# Substitutions in a minibinder against a conserved Clostridium protein

The target was a conserved protein from Clostridium.

Target sequence: MVIENLMKTKLGDSKKSNYFYRLIKNNLDIICRWDIVQIQSYGIEIERQDIFNEKLVDICRDCVKNISPDRYKVHNLLRLLYTKEVSPIHLVDIIGDYVDDYAMDFDKQIKTMAY

Starting binder sequence: MEKIKKTKNSFIIRIPKSPLYTFIIEIFKELGAEKLPIKSKNYYYYLVTKKELKEIVKELKIQRDYFPNKSQLEFYLKRMLRLLKNQ

Predicted structure:
């Protein structure tokens, strides 16, 4: 489910590129030994639409669905990508270390839910 | 994912100590990746050759449907394939 959508347009001669930076809310199932724990999780989608002479000529999209259960962290990461005008083709490389660092947030969330 | 140190077609791969990465860790163990004796609160570190990384990628693709956390697997596969491509 898309819950935030930032748009930025880049203009050129007879061409226009629309960038969309989306916060995605998901349900993530984590299988513990003998239980399924469902966690709300947040991800990022970046889409670029290329328009030449008012005709859509290309769409490039990439998505990382389960970055963290902490909406605030994923929102801040989304705004960083928006500010730096990150292309969909670079999404994975740029956020990879963030995803690694945030992976422990799921462990913390599981422990909180057990209490 | 990993702090990459490229030496003679080898990679140092960092894997978080999270349940989300348990599937990937088991594949590394099955294929004999060398666990480095680096003490870390949050990560395991593995030394893998380019050949071993290719085998790991192949095995992850074969087993993808048996694992309940496909989102995690697909993201990790994307990163590993990019490592192999940049060689």
């Amino acid at each position: 489910m898309v819950i935030e959508n930032l748009m930025k347009t880049k203009l050129g001669d007879s061409k226009k590129s629309n960038y969309f930076y989306r916060l995605i809310k998901n349900n993530l199932d984590i299988i513990c030994r003998w239980d399924i724990v469902q966690i709300q999780s947040y991800g990022i989608e970046i889409e670029r639409q290329d328009i030449f002479n008012e005709k859509l000529v290309d769409i490039c999209r990439d998505c990382v669905k389960n970055i963290s259960p902490d909406r605030y962290k994923v929102h801040n990461l989304l705004r960083l990508l928006y500010t730096k005008e990150v292309s969909p083709i670079h999404l994975v490389d740029i956020i990879g270390d963030y995803v690694d660092d945030y992976a422990m947030d799921f462990d913390k969330q599981i422990k909180t839910m057990a209490y | 994912m990993e702090k990459i140190k490229k030496t003679k077609n080898s990679f140092i791969i960092r894997i978080p100590k999270s349940p989300l990465y348990t599937f990937i860790i088991e594949i590394f163990k099955e294929l004999g990746a060398e666990k480095l004796p680096i003490k870390s609160k949050n990560y395991y570190y593995y030394l893998v050759t380019k050949k071993e990384l290719k085998e790991i990628v192949k095995e992850l693709k074969i087993q993808r449907d048996y694992f309940p956390n496909k989102s995690q697997l697909e993201f990790y596969l994307k990163r590993m394939l990019r490592l192999l491509k940049n060689q």

All structures and effects reported here came from computational prediction of the interface, not from measurement.

## Round 1: P68→S/F75→E

The P68→S/F75→E variant was predicted to bind worse than its parent, the starting binder, and was dropped. F75, on the binder's third helix, had packed against target V64, V92, G96 and V99, while loop residue P68 only grazed target I31. The variant could not be placed reliably. A carboxylate probably suited the nonpolar patch poorly, although neither substitution was tested alone.

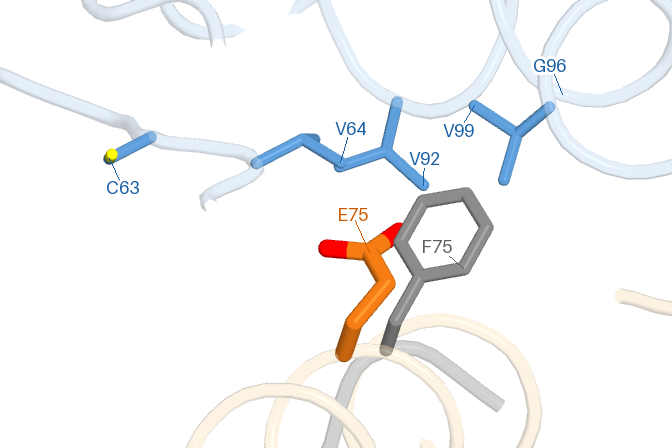
F75→E is shown with the old side chain in gray, the new one in orange, and target V64, V92, G96 and V99 in blue. The close-ups each come from a single predicted structure, whose polar contacts are dashed; the description keeps to bonds found in a majority of the models.

## Round 2: R79→Y/R82→H

As a result of R79→Y/R82→H, predicted affinity decreased, and the parent was retained. Both third-helix arginines had rested against target V92. R79 had also formed a salt bridge with target D100 and a hydrogen bond to the target G96 backbone, while R82 paired with target D93. No dependable pose emerged, plausibly because two positive charges facing an acidic helix were removed.

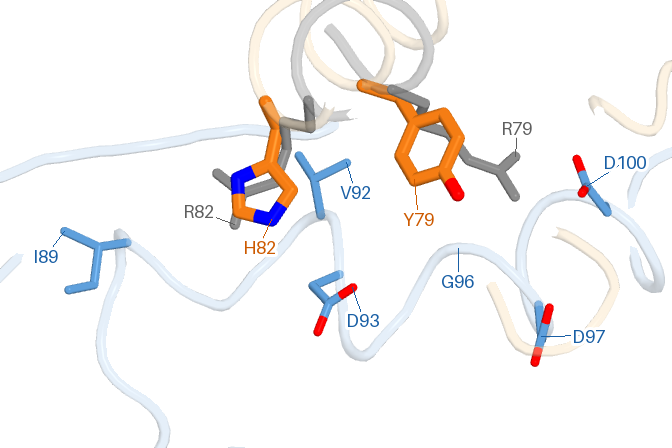
R79→Y/R82→H is shown beside target V92, D93, G96 and D100.

## Round 3: K78→A

For K78→A, computed affinity declined from the parent, which was kept. Binder K78 had reached from the third helix to form a salt bridge with target D62 and lie against target V92. Alanine offers neither the charge nor the reach, which may explain why the variant's placement was uncertain.

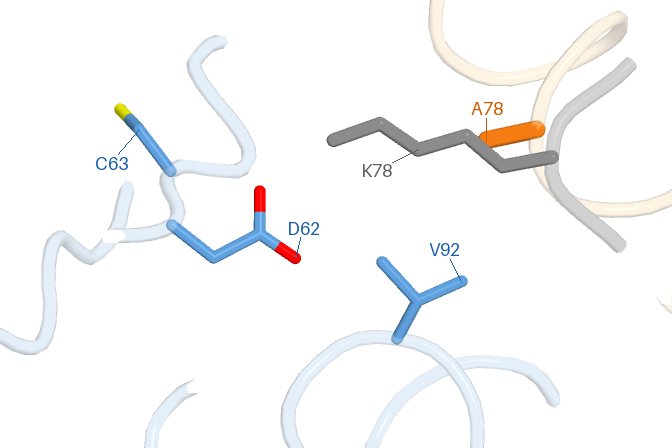
K78→A is shown with target D62, C63 and V92.

## Round 4: F75→H

The F75→H variant was discarded, with weaker predicted binding. Histidine kept an aromatic ring where phenylalanine had covered target V64, V92, G96 and V99, yet no reliable complex resulted. Its smaller, more polar ring probably matched these valines less well.

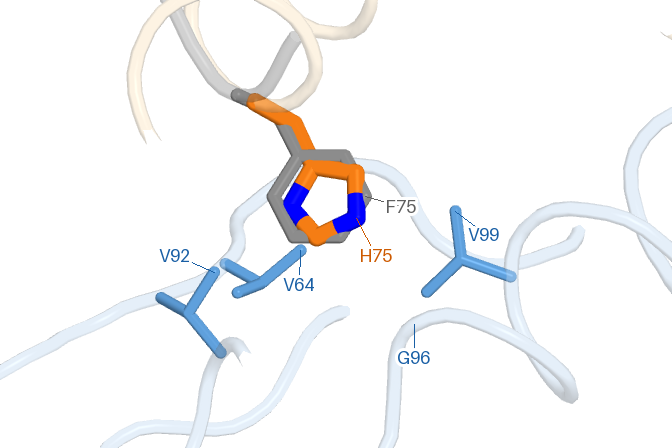
F75→H is shown with target V64, V92, G96 and V99.

## Round 5: N42→Q/Y43→E/N69→S/R82→M

With N42→Q/Y43→E/N69→S/R82→M, modelled affinity fell, and the parent stood. In the binder's loops, N42 had touched target M104 and N69 had brushed target L28. Y43, on the second strand, had contacted target D100 and hydrogen-bonded to target D101, while R82 paired with target D93. The new contacts could not be assigned. Adding an acid and removing a base near these aspartates may have hurt, but no single substitution could be blamed.

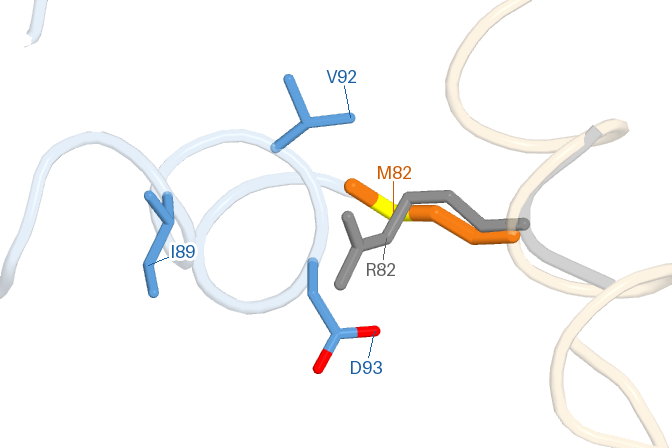
R82→M is shown with target I89, V92 and D93.

## Round 6: F75→K/R79→L

The affinity prediction for F75→K/R79→L was below the parent's, and the pair was rejected. Lysine put a charge where F75 had met the target's valines, and leucine could not reproduce the salt bridge from R79 to target D100. Either mismatch might account for the lack of a well-defined pose.

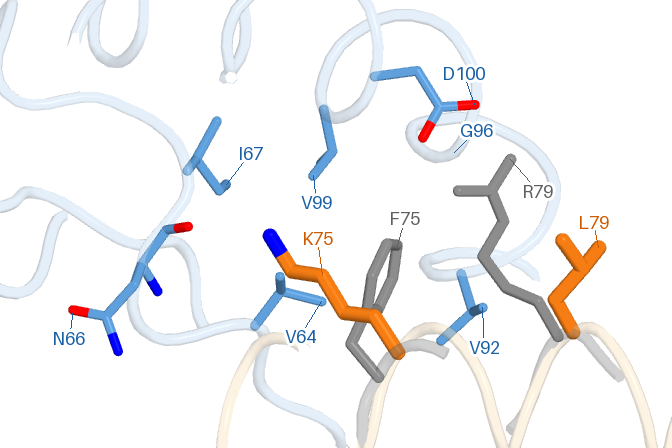
F75→K/R79→L is shown laid onto the parent's pose, near target V64, V92, V99 and D100.

## Round 7: P19→I

The P19→I variant was predicted to bind far better and became the parent. P19, in the binder's first helix, had scarcely reached target D107. Isoleucine packed against target I30, C32 and D107, and its backbone hydrogen-bonded to that aspartate. Unlike proline, isoleucine has a backbone NH to donate, so the gain probably reflected both this bond and the added nonpolar packing. Binder S18 also gained packing on target A103 and a hydrogen bond to its backbone, and binder S71 met target K65.

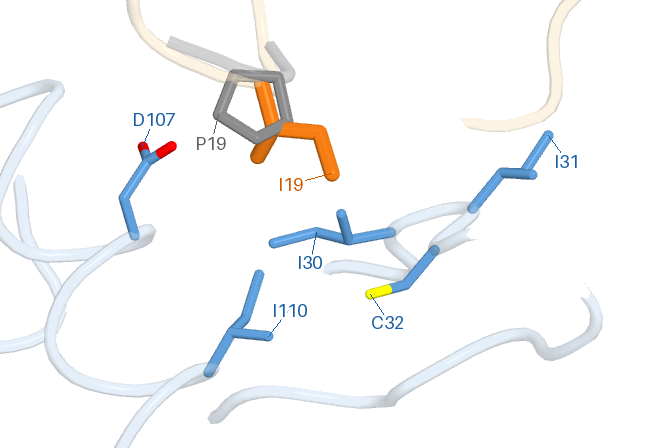
P19→I is shown with target I30, C32 and D107.

## Round 8: M1→Y/F75→Y

After M1→Y/F75→Y, predicted affinity roughly held, and the parent was unchanged. The binder's first residue lost its backbone hydrogen bond to target D100, and binder Y21 lost its bond to the same aspartate. Y75 still packed against target V64 and V99, though no longer V92, while binder K78 gained a hydrogen bond to the target C63 backbone. A large aromatic replacement thus appeared tolerable at position 75, at least in this pairing.

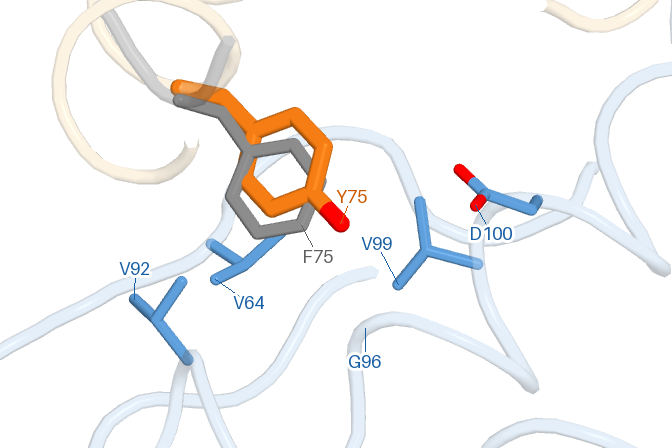
F75→Y is shown with target V64, V92 and V99.

## Round 9: Y21→H

Computed affinity for Y21→H dropped below that of the parent, which stayed in place. Y21, in the first helix, had hydrogen-bonded to target D100, whereas histidine only skimmed target A103. Binder S71 also lost contact with target K65. The shorter side chain probably spanned the gap to the target helix less well.

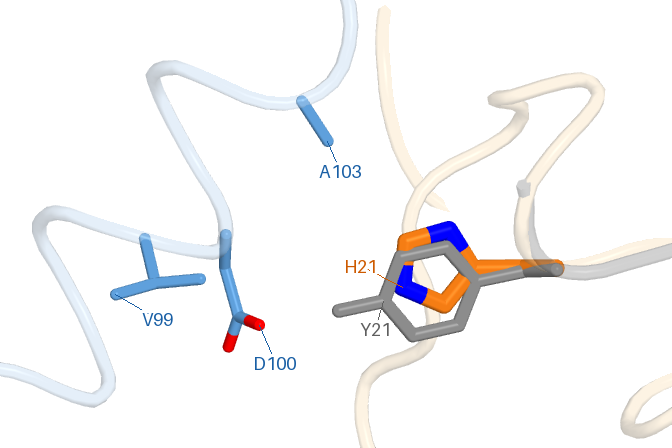
Y21→H is shown with target V99, D100 and A103.

## Round 10: S18→M/Y21→E/P68→M/F75→Y

The S18→M/Y21→E/P68→M/F75→Y variant was predicted to bind far worse and was dropped. At binder loop position 18, methionine traded hydrogen bonds to target D107 and the A103 backbone for packing on target D107 and I110. Binder I19 lost its hold on target D107, and E21 made no lasting contact. M68 spread over target D29, I31 and I36, while Y75 again lost target V92. The added packing apparently could not offset the lost hydrogen bonds and an acid near target D100, though individual effects were unresolved.

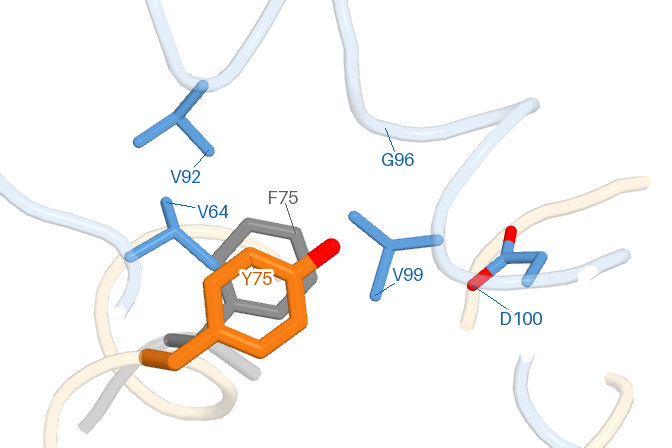
F75→Y is shown beside target V64, V92, G96 and V99.

## Round 11: S18→H/K78→R

As a result of S18→H/K78→R, expected affinity decreased sharply, and the parent was kept. Binder S18 had hydrogen-bonded to target A103 and D107, and K78 had paired with target D62. The variant had no trustworthy pose. Because arginine preserved the charge, crowding by histidine was a plausible cause, but the arginine's different shape could not be excluded.

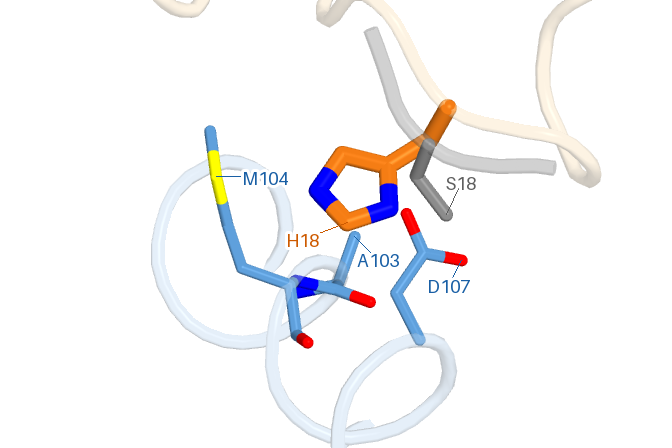
S18→H is shown with target A103, M104 and D107.

## Round 12: E2→K/L73→A

The affinity prediction for E2→K/L73→A improved on the parent, and both substitutions were carried forward. The backbone of binder E2 had hydrogen-bonded to target D100, whereas K2 made no stable contact. Position 73, on the third helix, had none before or after. The contacts did not explain the gain, although a more positive binder may have suited this acidic surface.

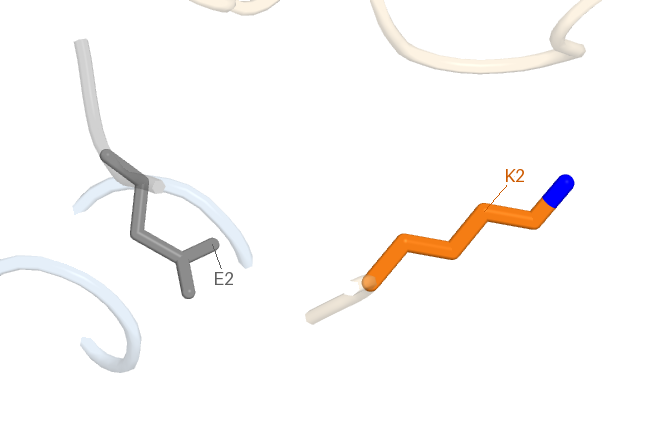
E2→K is shown with the old binder laid onto the new pose and no target residue close enough to draw.

## Round 13: N69→Y

The N69→Y variant showed no clear gain or loss in predicted binding and was not adopted. This binder loop position exchanged packing on target L28 for packing on target I30 and a hydrogen bond to the target I31 backbone. Binder Q72 gained a hydrogen bond to the target N66 backbone, and R79 a salt bridge with target D97. These additional contacts brought no evident benefit.

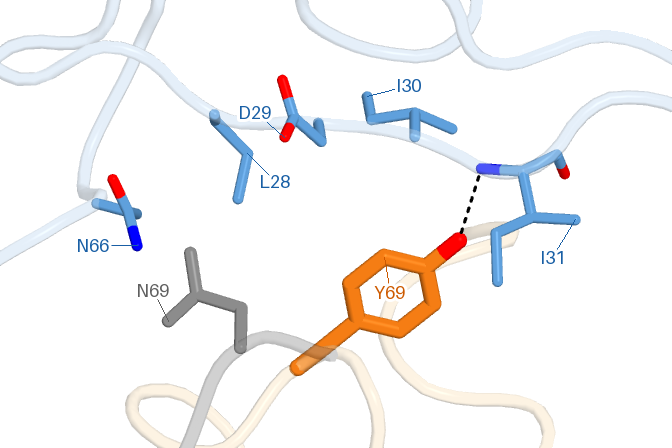
N69→Y is shown with target L28, I30, I31 and N66.

## Round 14: S18→N/N42→S/Q72→M/K78→D

With S18→N/N42→S/Q72→M/K78→D, modelled affinity fell steeply, and the set was rejected. Binder N42 and Q72 had made only marginal contacts, whereas S18 had hydrogen-bonded to target A103 and D107, and K78 had paired with target D62. The variant's position was unresolved. Charge reversal opposite target D62 and a larger residue at binder position 18 were the likeliest causes, though neither was isolated.

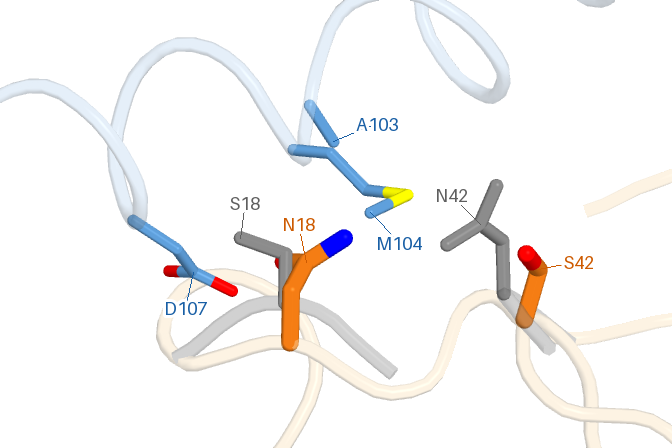
S18→N/N42→S is shown with target A103, M104 and D107.

## Round 15: P68→V/F75→K

For P68→V/F75→K, computed affinity declined, and the parent was retained. V68 lost the proline's packing on target I31. K75 kept contact with target V92 and V99 and formed a salt bridge with target D100, but gave up target V64 and G96. Binder S71 also lost its hydrogen bond to target N66. New polar contacts, here and nearby, seemingly did not compensate.

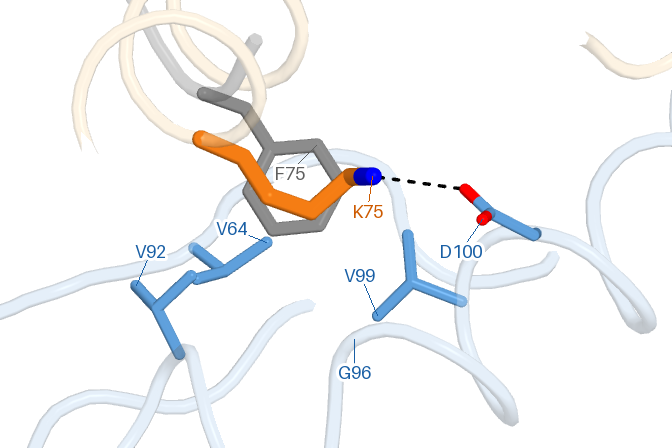
F75→K is shown with target V64, V92, V99 and D100.

## Round 16: T7→S/Y43→F/N69→Y/K85→A

The T7→S/Y43→F/N69→Y/K85→A variant was predicted to bind better and was kept. F43 still lay against target D100 but lost the tyrosine's hydrogen bonds to target D101. Y69 again engaged target I30 and I31, and binder positions 7 and 85 had no persistent contact before or after. Binder R14 gained a salt bridge with target D100, and Q72 and K78 bonded to the target backbone at N66 and C63, respectively. Binder S18 lost its bond to target A103. Since N69→Y alone had been neutral, the gain presumably required at least one of the other substitutions.

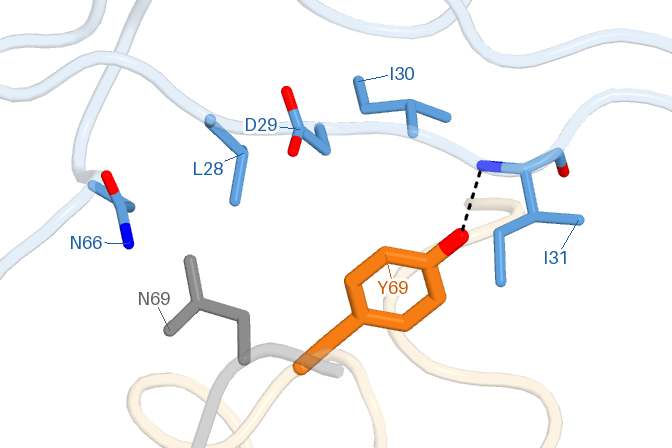
N69→Y is shown beside target L28, I30, I31 and N66.

## Final design: E2→K/T7→S/P19→I/Y43→F/N69→Y/L73→A/K85→A

The round 16 variant was the best overall. It was predicted to bind far better than the starting binder, with a confidently modelled interface.

Final binder sequence: MKKIKKSKNSFIIRIPKSILYTFIIEIFKELGAEKLPIKSKNFYYYLVTKKELKEIVKELKIQRDYFPYKSQAEFYLKRMLRLLANQ

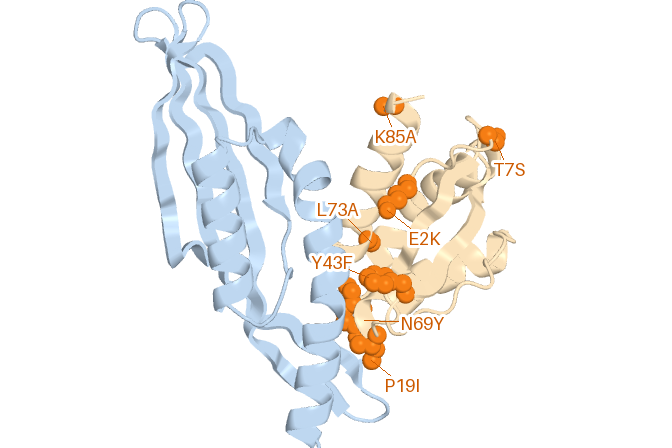
The final complex is shown with the target in pale blue, the binder in pale orange and side chains that differ from the start as orange spheres.

## What the predictions favored

In the binder's first helix, the predictions favored isoleucine at position 19, with a nonpolar side chain for target I30 and a backbone NH for target D107. This was the only substitution that gave a gain alone. Nearby, they favored tyrosine over histidine at 21 and apparently a small hydrogen-bonding residue at 18, although serine was only replaced in combinations.

On the third helix, they favored a large aromatic at 75 over target V64, V92, G96 and V99, and lysine at 78 opposite target D62. Binder R14, R79 and R82 supplied complementary charge along target D93, D97, D100 and D101.

The predictions disfavored variants with histidine or a charged residue at binder position 75, larger residues at 18, or lost positive charge at 78, 79 or 82. Extra contacts alone did not reliably improve predicted binding.